# Side-chain replacements in a minibinder against a core-binding domain protein

The starting design is a helical minibinder of 93 residues, set against a core-binding (CB) domain-containing protein from Streptosporangiales. The target sequence may represent just one domain of that protein.

Target: MVEDLEASVKDPATYTVGDCVEDWLAKGLKGLDDDTVGNYGSLARKHVIPLLGKAKLADLRADDVDEWLDGLSGTLSTRSLRLVHAILKRAIRQAQARDMIMRNVAELVKTPRARPEGRAGLSPLSRPGPCWKRPSHLDCTPTSWSAC

Starting design: SRYARMSLEELARETRESLTNGGYEMPPFYLLKYLARHAATLMLERGISPEAMARRIRRIFRREGLSPELAQFALNVVGYERRRQARERRRRQ

Predicted complex (target, then binder):
Amino acid sequence: MVEDLEASVKDPATYTVGDCVEDWLAKGLKGLDDDTVGNYGSLARKHVIPLLGKAKLADLRADDVDEWLDGLSGTLSTRSLRLVHAILKRAIRQAQARDMIMRNVAELVKTPRARPEGRAGLSPLSRPGPCWKRPSHLDCTPTSWSAC
Amino acid sequence: SRYARMSLEELARETRESLTNGGYEMPPFYLLKYLARHAATLMLERGISPEAMARRIRRIFRREGLSPELAQFALNVVGYERRRQARERRRRQ
Repeated sequence: MVEDLEASVKDPATYTVGDCVEDWLAKGLKGLDDDTVGNYGSLARKHVIPLLGKAKLADLRADDVDEWLDGLSGTLSTRSLRLVHAILKRAIRQAQARDMIMRNVAELVKTPRARPEGRAGLSPLSRPGPCWKRPSHLDCTPTSWSAC
Repeated sequence: SRYARMSLEELARETRESLTNGGYEMPPFYLLKYLARHAATLMLERGISPEAMARRIRRIFRREGLSPELAQFALNVVGYERRRQARERRRRQ
């Protein structure tokens, strides 16, 4: 009775970000206390694996990581942003050390700070954030200035 | 991909279905990227204001039973895509 326990390490061409993070959660947290391991698992399964897990690791670009973190910066604290970014970086670093990927694109991206709630650049309900590079004199309606 | 041709409404429905089928609280990010890319293109091509697009996205998400928090996350991604597309248009000139 031999179960094929985890076919998590496969051909590098099919290896997903989800595979990468799950492998790291399973094997990359040795020596950490249970609370720390649980926190990484919770953040990974809430904010990393659902959003990025289906992407092939080889197809993940620095711009994708940047966009993903920017999206989360409107909903997560700065501490949580640092942790989810660290999860991805460390998981890919493990894959890199195991020759599954040549470059850790997550290391190329700065962790943003959390934005105040409602400051997504399109929300009209809070103090204006940075305006879009306006297409400009074609214009925003009067209400769009309050949304910027 | 087939998502590139979907409307905002179709992408929101796909997002709802992914949550129902996947058992996660967040959808695959690529769905939000396609939705955001489409929304950003509409804003730039048709002059839709940020406020008008935000109202449209919130309405669409509400109709599909998607949370206001997820709608706000999607709007964050729209913002990123709008900035990216604006940069690309300047570079081509």

The binder engages mainly through helix 2, the loop before it, and helix 4. Its Phe29 and Phe73 cover a hydrophobic patch formed by target Leu51, Leu52, Trp68 and Leu72. Alongside, binder Lys33, Tyr80 and Arg83 meet an acidic stretch made of target Asp64, Asp66, Glu67 and Asp70. Every structure and effect on binding described here comes from computation, with nothing measured experimentally.

## 1. K33R+E51S

This pair is predicted to diminish binding sharply relative to the starting design. Binder Lys33 in helix 2 forms salt bridges with target Asp64 and Glu67, while binder Glu51 in helix 3 has no stable partner on the target. Arginine keeps the positive charge, but its broader tip may fit those carboxylates poorly. The variant cannot be placed reliably, and either replacement could be responsible.

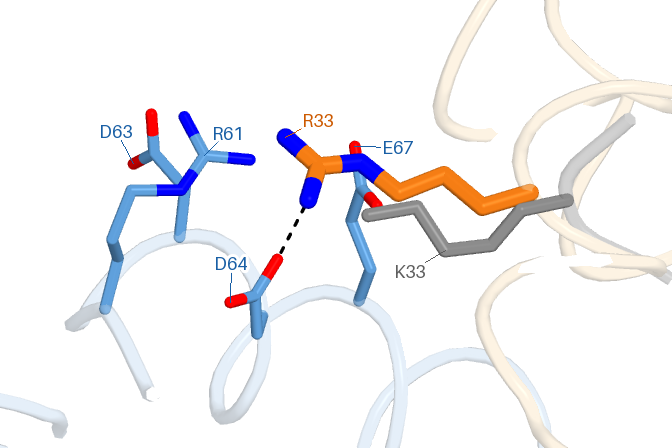
K33R near target Asp63, Asp64 and Glu67, with the old side chain in gray, the new one in orange and target residues in blue. Each close-up shows one of several predicted models, with close polar atoms joined by dashes; the text follows the consensus of the predictions, so the two can differ.

## 2. V78M

V78M brings a large predicted loss. Binder Val78 in helix 4 rests against target Leu122, whereas methionine keeps no lasting contact and the binder moves. A compact, branched side chain may sit here more easily than a long, flexible one.

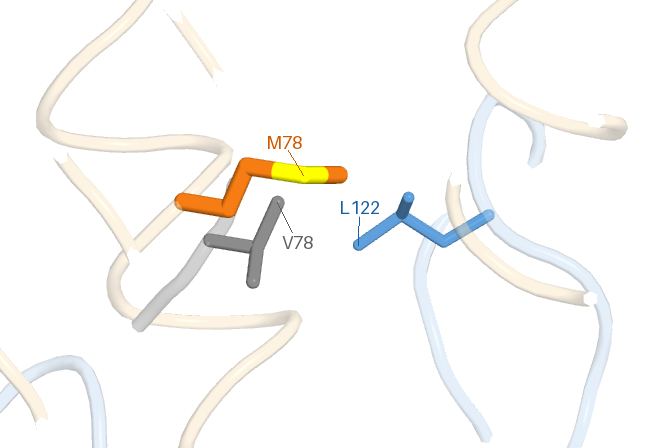
V78M beside target Leu122.

## 3. K33D+E51K

Reversing both charges gives a variant that scores far below the starting design. Aspartate puts a negative charge where binder Lys33 pairs with target Asp64 and Glu67, so repulsion is a plausible cause. No dependable binding mode emerges, however, and the share due to E51K is unknown.

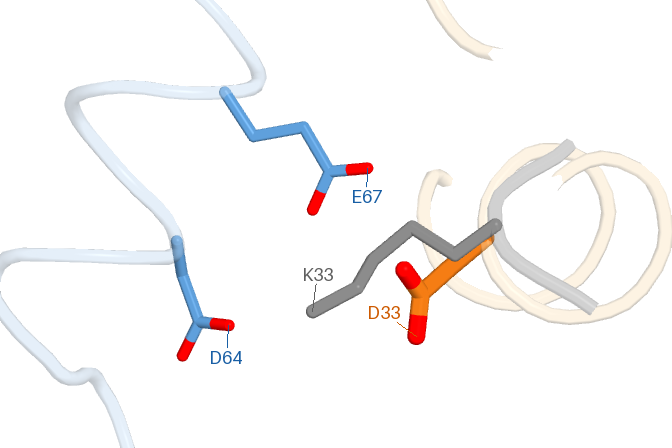
K33D, with the variant overlaid on the earlier pose, near target Asp64 and Glu67.

## 4. K33D+E51F

The predicted loss for K33D+E51F is also large, and the binder's placement is uncertain. Binder position 51 has now carried a small polar, a basic and an aromatic side chain with the same result. The common feature is removal of binder Lys33, which points to its salt bridges without isolating them.

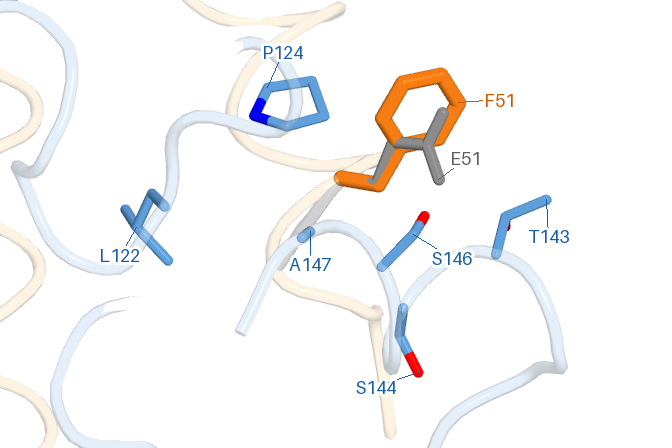
E51F, with the variant overlaid on the earlier pose, near target Leu122, Pro124 and Ser144.

## 5. F29G

On its own, F29G is predicted to diminish binding greatly. Binder Phe29 nestles among target Leu51, Leu52, Glu67 and Trp68, and its backbone hydrogen-bonds to that of Leu51. With glycine, no convincing complex forms. Glycine removes the hydrophobic surface and loosens the backbone, which probably undermines both the packing and this part of helix 2.

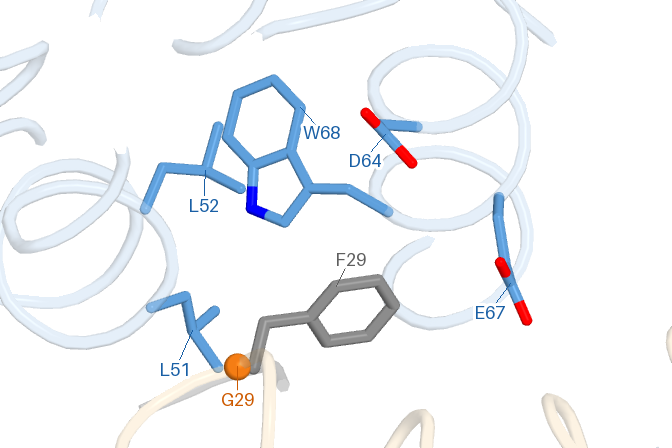
F29G, with the variant overlaid on the earlier pose, among target Leu51, Leu52, Glu67 and Trp68.

## 6. R58L

R58L scores below the starting design. Binder Arg58 in helix 3 only grazes target Ser123 and Pro124, and the leucine brushes target Trp145 instead. As the binder repositions, its Met43 and Met53 reach target Leu122 and its Arg62 meets Trp145. These added contacts do not explain the loss.

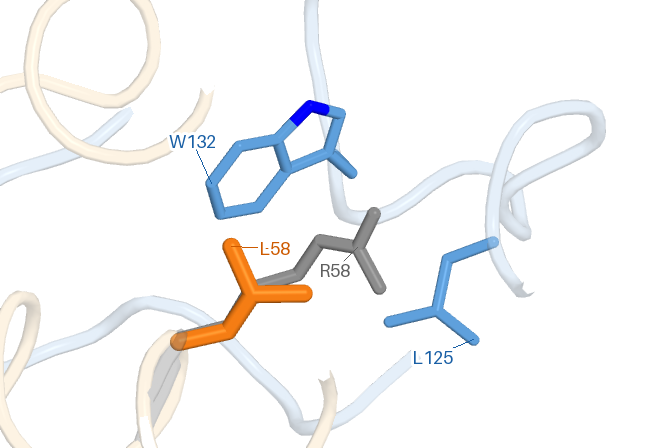
R58L, with the old binder overlaid on the new pose, near target Leu125 and Trp132.

## 7. E25L+G79T

A large predicted loss follows from E25L+G79T. Binder Glu25, in the loop, lies at the edge of contact with target Lys46, and binder Gly79 in helix 4 just reaches target Leu122. Losing a weak charge attraction could matter, as could putting a beta-branched residue into the helix, but the modelled complex is too uncertain to tell.

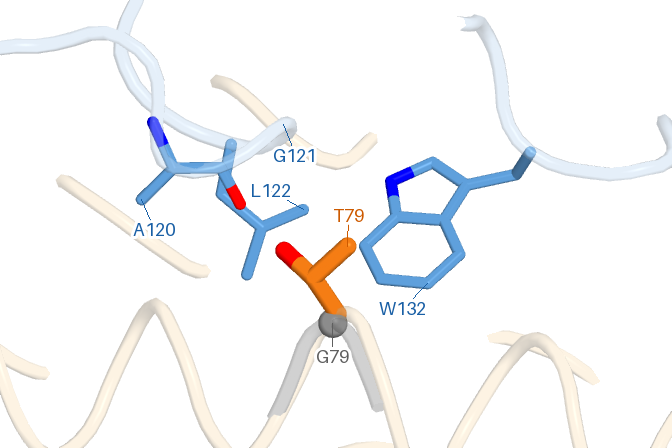
G79T, with the variant overlaid on the earlier pose, near target Ala120, Gly121, Leu122 and Trp132.

## 8. L44M+R83M

This variant scores far below the starting design and has no well-defined position on the target. Binder Leu44 makes no consistent target contact, but binder Arg83 forms a salt bridge with target Asp70 that neutral methionine cannot keep. That is the more obvious suspect, although L44M might disturb the binder's own packing.

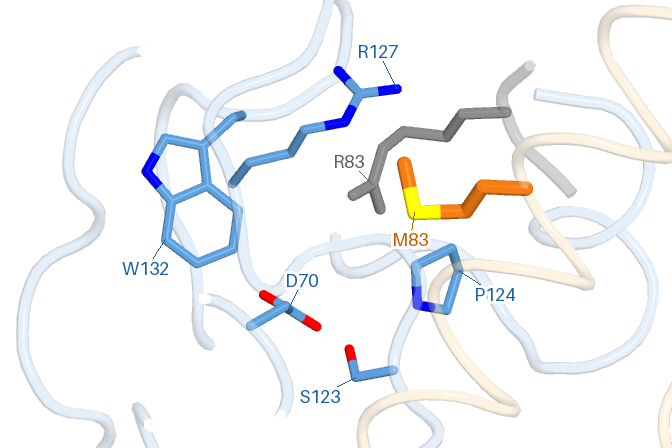
R83M with target Asp70, Pro124, Arg127 and Trp132.

## 9. G79F

G79F is predicted to diminish binding substantially. The new ring lies against target Leu122, which glycine hardly reaches, but the binder shifts and its Glu81 loses contact with target Glu67. Together with the variant carrying G79T, this suggests that added bulk here is hard to accommodate.

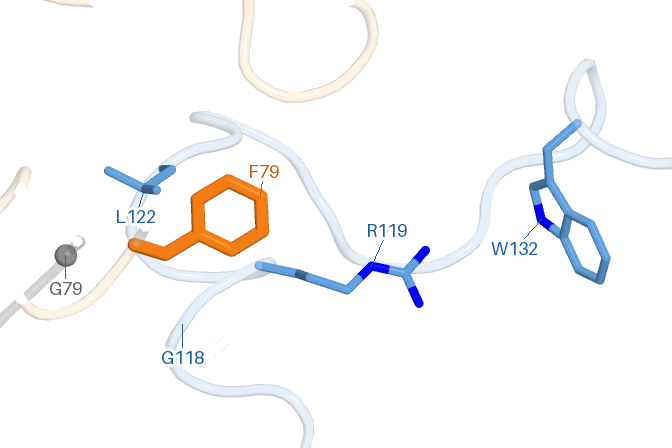
G79F near target Gly118, Arg119, Leu122 and Trp132.

## 10. E51F+N76V

Together these replacements give a large predicted loss, with no trustworthy arrangement of the complex. Binder Asn76 in helix 4 hydrogen-bonds to the backbone of target Gly71. Valine's branched, nonpolar side chain cannot do so and may fit poorly there, though E51F could also contribute.

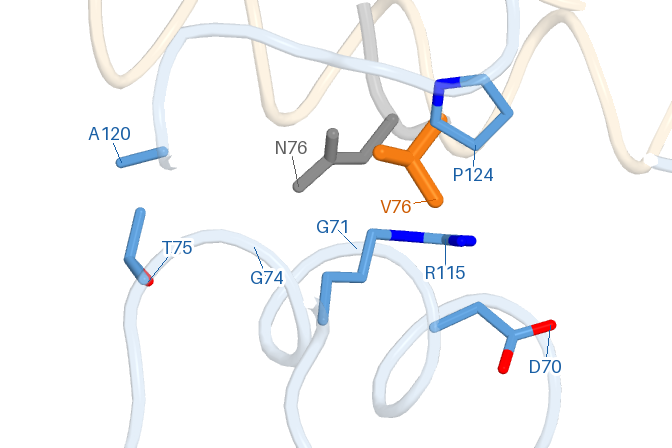
N76V near target Asp70, Gly71, Gly74 and Thr75.

## 11. N76S

N76S scores about level with the starting design, which remains the current lead. In a shifted pose, serine stays against target Gly71 without the hydrogen bond. That bond therefore seems dispensable, and the previous loss more likely reflects valine's shape or nonpolar character, or the accompanying E51F.

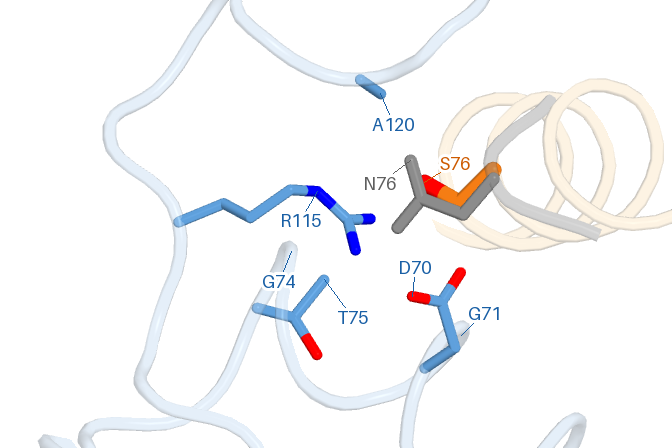
N76S near target Asp70, Gly71, Gly74 and Thr75.

## 12. F29M

F29M is predicted to boost binding greatly, and this variant becomes the current lead. Methionine keeps the backbone hydrogen bond to target Leu51 and the packing against target Leu51, Glu67 and Trp68. Contact with target Leu52 drops away as the binder resettles, and binder Glu81 comes off Glu67.

Given the result with glycine, the site appears to need hydrophobic bulk, and a flexible chain may follow its contours better than a rigid ring.

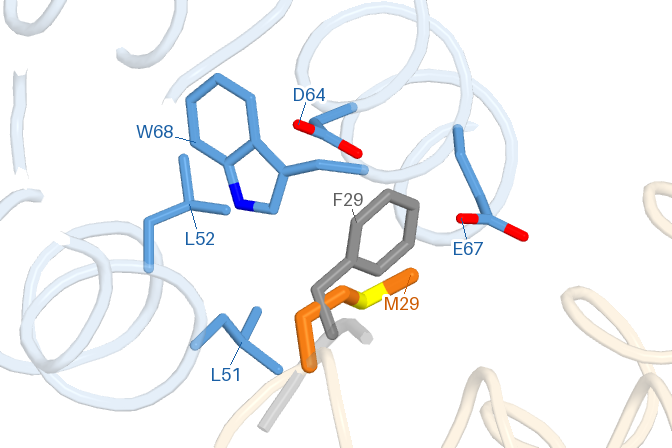
F29M among target Leu51, Leu52, Glu67 and Trp68.

## 13. E17R+M29F

This combination scores below the current lead, so Met29 stays. Restoring phenylalanine brings back its contact with target Leu52, and binder Glu81 again presses on target Glu67. Binder position 17, in helix 1, has no persistent target contact with either side chain. The reversion is the likelier cause, since it undoes a gain seen in isolation.

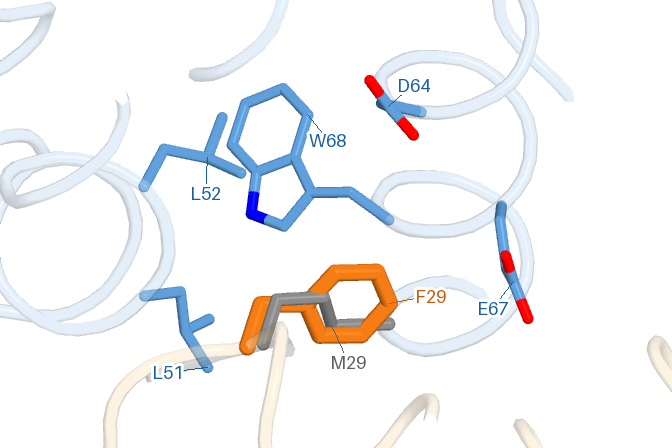
M29F among target Leu51, Leu52, Glu67 and Trp68.

## 14. Y24E+R63E

The predicted loss from Y24E+R63E is large, and the binder finds no clear orientation. Its loop residue Tyr24 leans on target Pro50 in the current lead, while its Arg63 has no regular target partner. The pair removes an aromatic contact and makes the binder more negative opposite an acidic surface, and either effect could be costly.

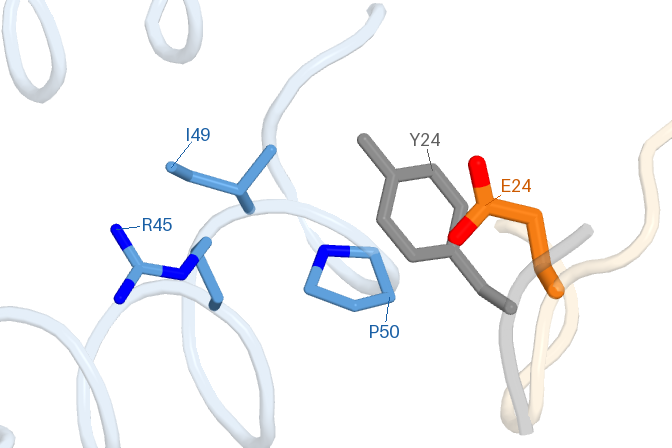
Y24E near target Arg45, Ile49 and Pro50.

## 15. Y80K

Y80K is predicted to diminish binding. Binder Tyr80 hydrogen-bonds to target Asp66 and lies across Asp66, Glu67 and Asp70. Lysine trades this for salt bridges with Asp66 and Asp70, which apparently do not make up for the ring's broad packing.

The pose changes too. The backbones of binder Ser18, Asn21 and Tyr24 gain hydrogen bonds to target Lys54, while binder Tyr24, Met26 and Pro28 leave target Pro50, Leu51 and Lys54, respectively.

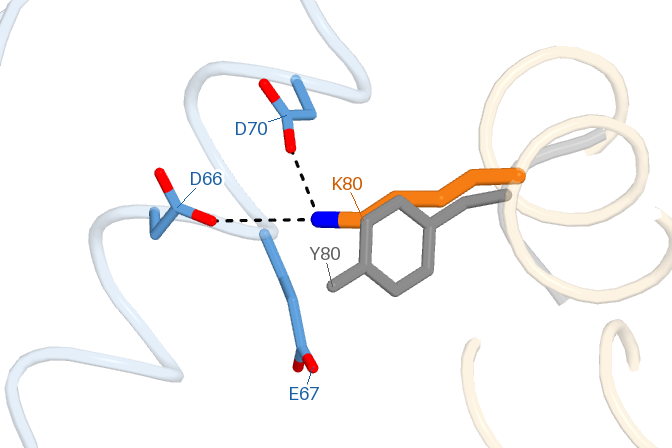
Y80K, with the old binder overlaid on the new pose, beside target Asp66, Glu67 and Asp70.

## 16. R90W

With R90W, the design scores far below the current lead. Neither side chain holds a target contact from this position late in helix 4. The binder moves, but the contacts offer no explanation for the loss.

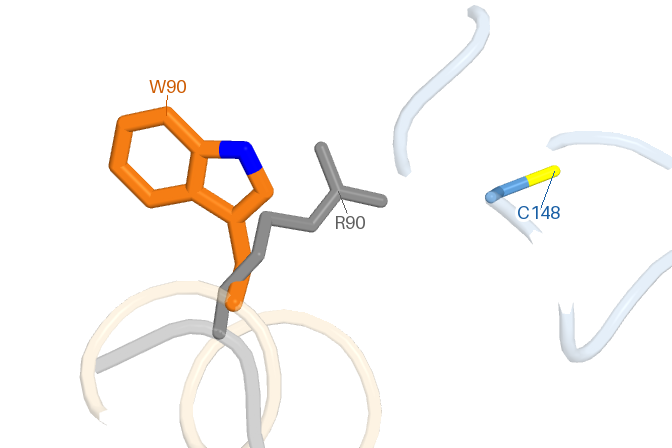
R90W, with the old binder overlaid on the new pose, shown with target Cys148.

## 17. E17R+G22P

E17R+G22P yields a predicted gain, and both replacements join F29M in the current lead. Binder Arg17, like the glutamate before it, has no stable target contact, while Pro22 makes a new, glancing contact with target Lys54. The backbones of binder Ser18, Asn21 and Tyr24 now hydrogen-bond to Lys54. In exchange, binder Tyr24, Met26 and Pro28 give up their earlier packing.

Proline may stiffen the loop in a shape that suits the lysine, but G22P is not tested alone, and E17R could help by making the binder more positive. The same hydrogen bonds appear with Y80K, so they do not guarantee a gain.

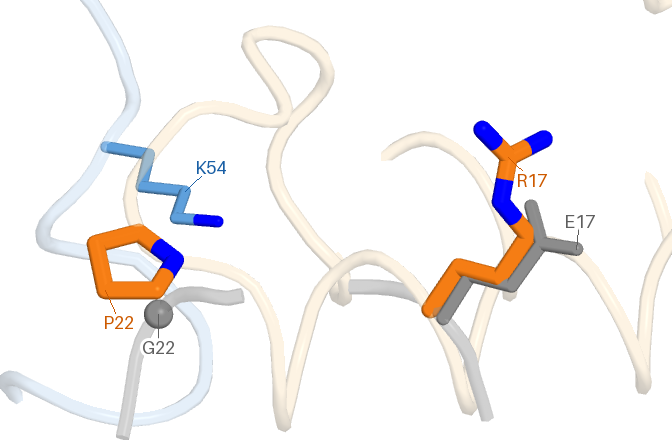
G22P and E17R, with the old binder overlaid on the new pose, shown with target Lys54.

## 18. E51F+E81L

Predicted binding is essentially unchanged by E51F+E81L, and neither replacement is kept. Leucine removes the like-charge pairing of binder Glu81 with target Glu67 and only skims that residue, while binder position 51 still has no settled contact. As the pose adjusts, binder Lys33 loses a salt bridge that the current lead makes with target Asp63, and binder Val77 leaves Glu67. These losses may offset the relief from repulsion.

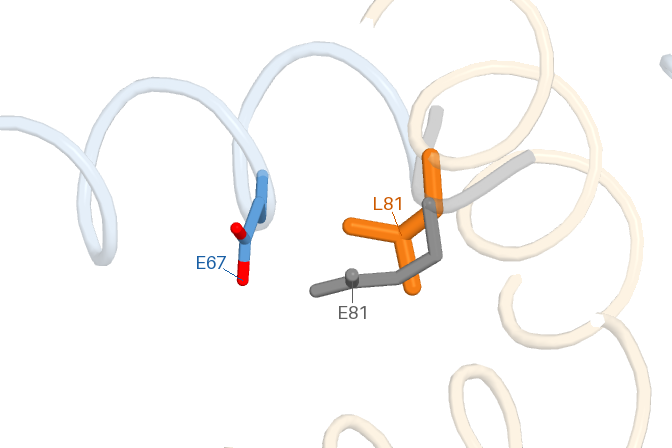
E81L beside target Glu67.

## The resulting design and what the target favors

The best design overall is variant 17, which carries E17R+G22P+F29M. It scores far above the starting design, and its interface is predicted with confidence.

Final design: SRYARMSLEELARETRRSLTNPGYEMPPMYLLKYLARHAATLMLERGISPEAMARRIRRIFRREGLSPELAQFALNVVGYERRRQARERRRRQ

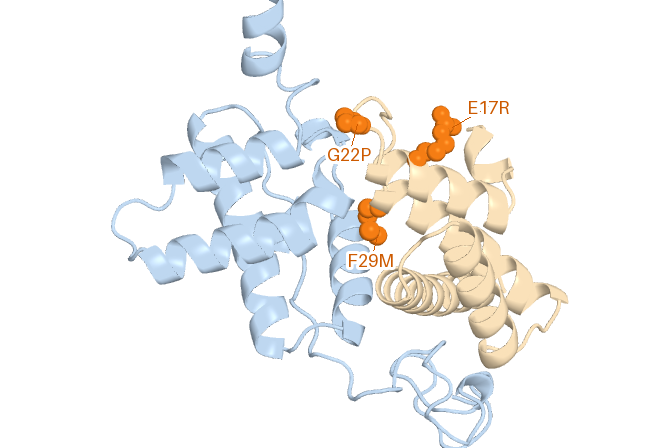
The whole final complex, with the target in pale blue, the binder in pale orange and the side chains changed by E17R+G22P+F29M as orange spheres.

The predictions favor hydrophobic cover for the patch around target Leu51 and Trp68, supplied by binder Met29 and Phe73. Position 29 has the clearest evidence: methionine does much better than phenylalanine, and glycine much worse. In the final complex Met29 also reaches target Leu52, and the neighboring loop, carrying Pro22, offers backbone hydrogen bonds to target Lys54.

Along the acidic stretch, the predictions favor a mix of charge and packing. Binder Lys33 pairs with target Asp63, Asp64 and Glu67, and binder Arg83 with target Asp70, although both are replaced only alongside other changes. Binder position 80 prefers tyrosine to lysine despite the surrounding acids, and position 76 accepts a small polar residue, asparagine or serine, against target Gly71.

The changes to avoid in the binder are stripping the side chain from position 29, putting methionine at 78 or phenylalanine at 79, and probably removing positive charge or adding negative charge opposite the acidic stretch. Positions with little or no target contact also need care, since R58L and R90W are each predicted to diminish binding.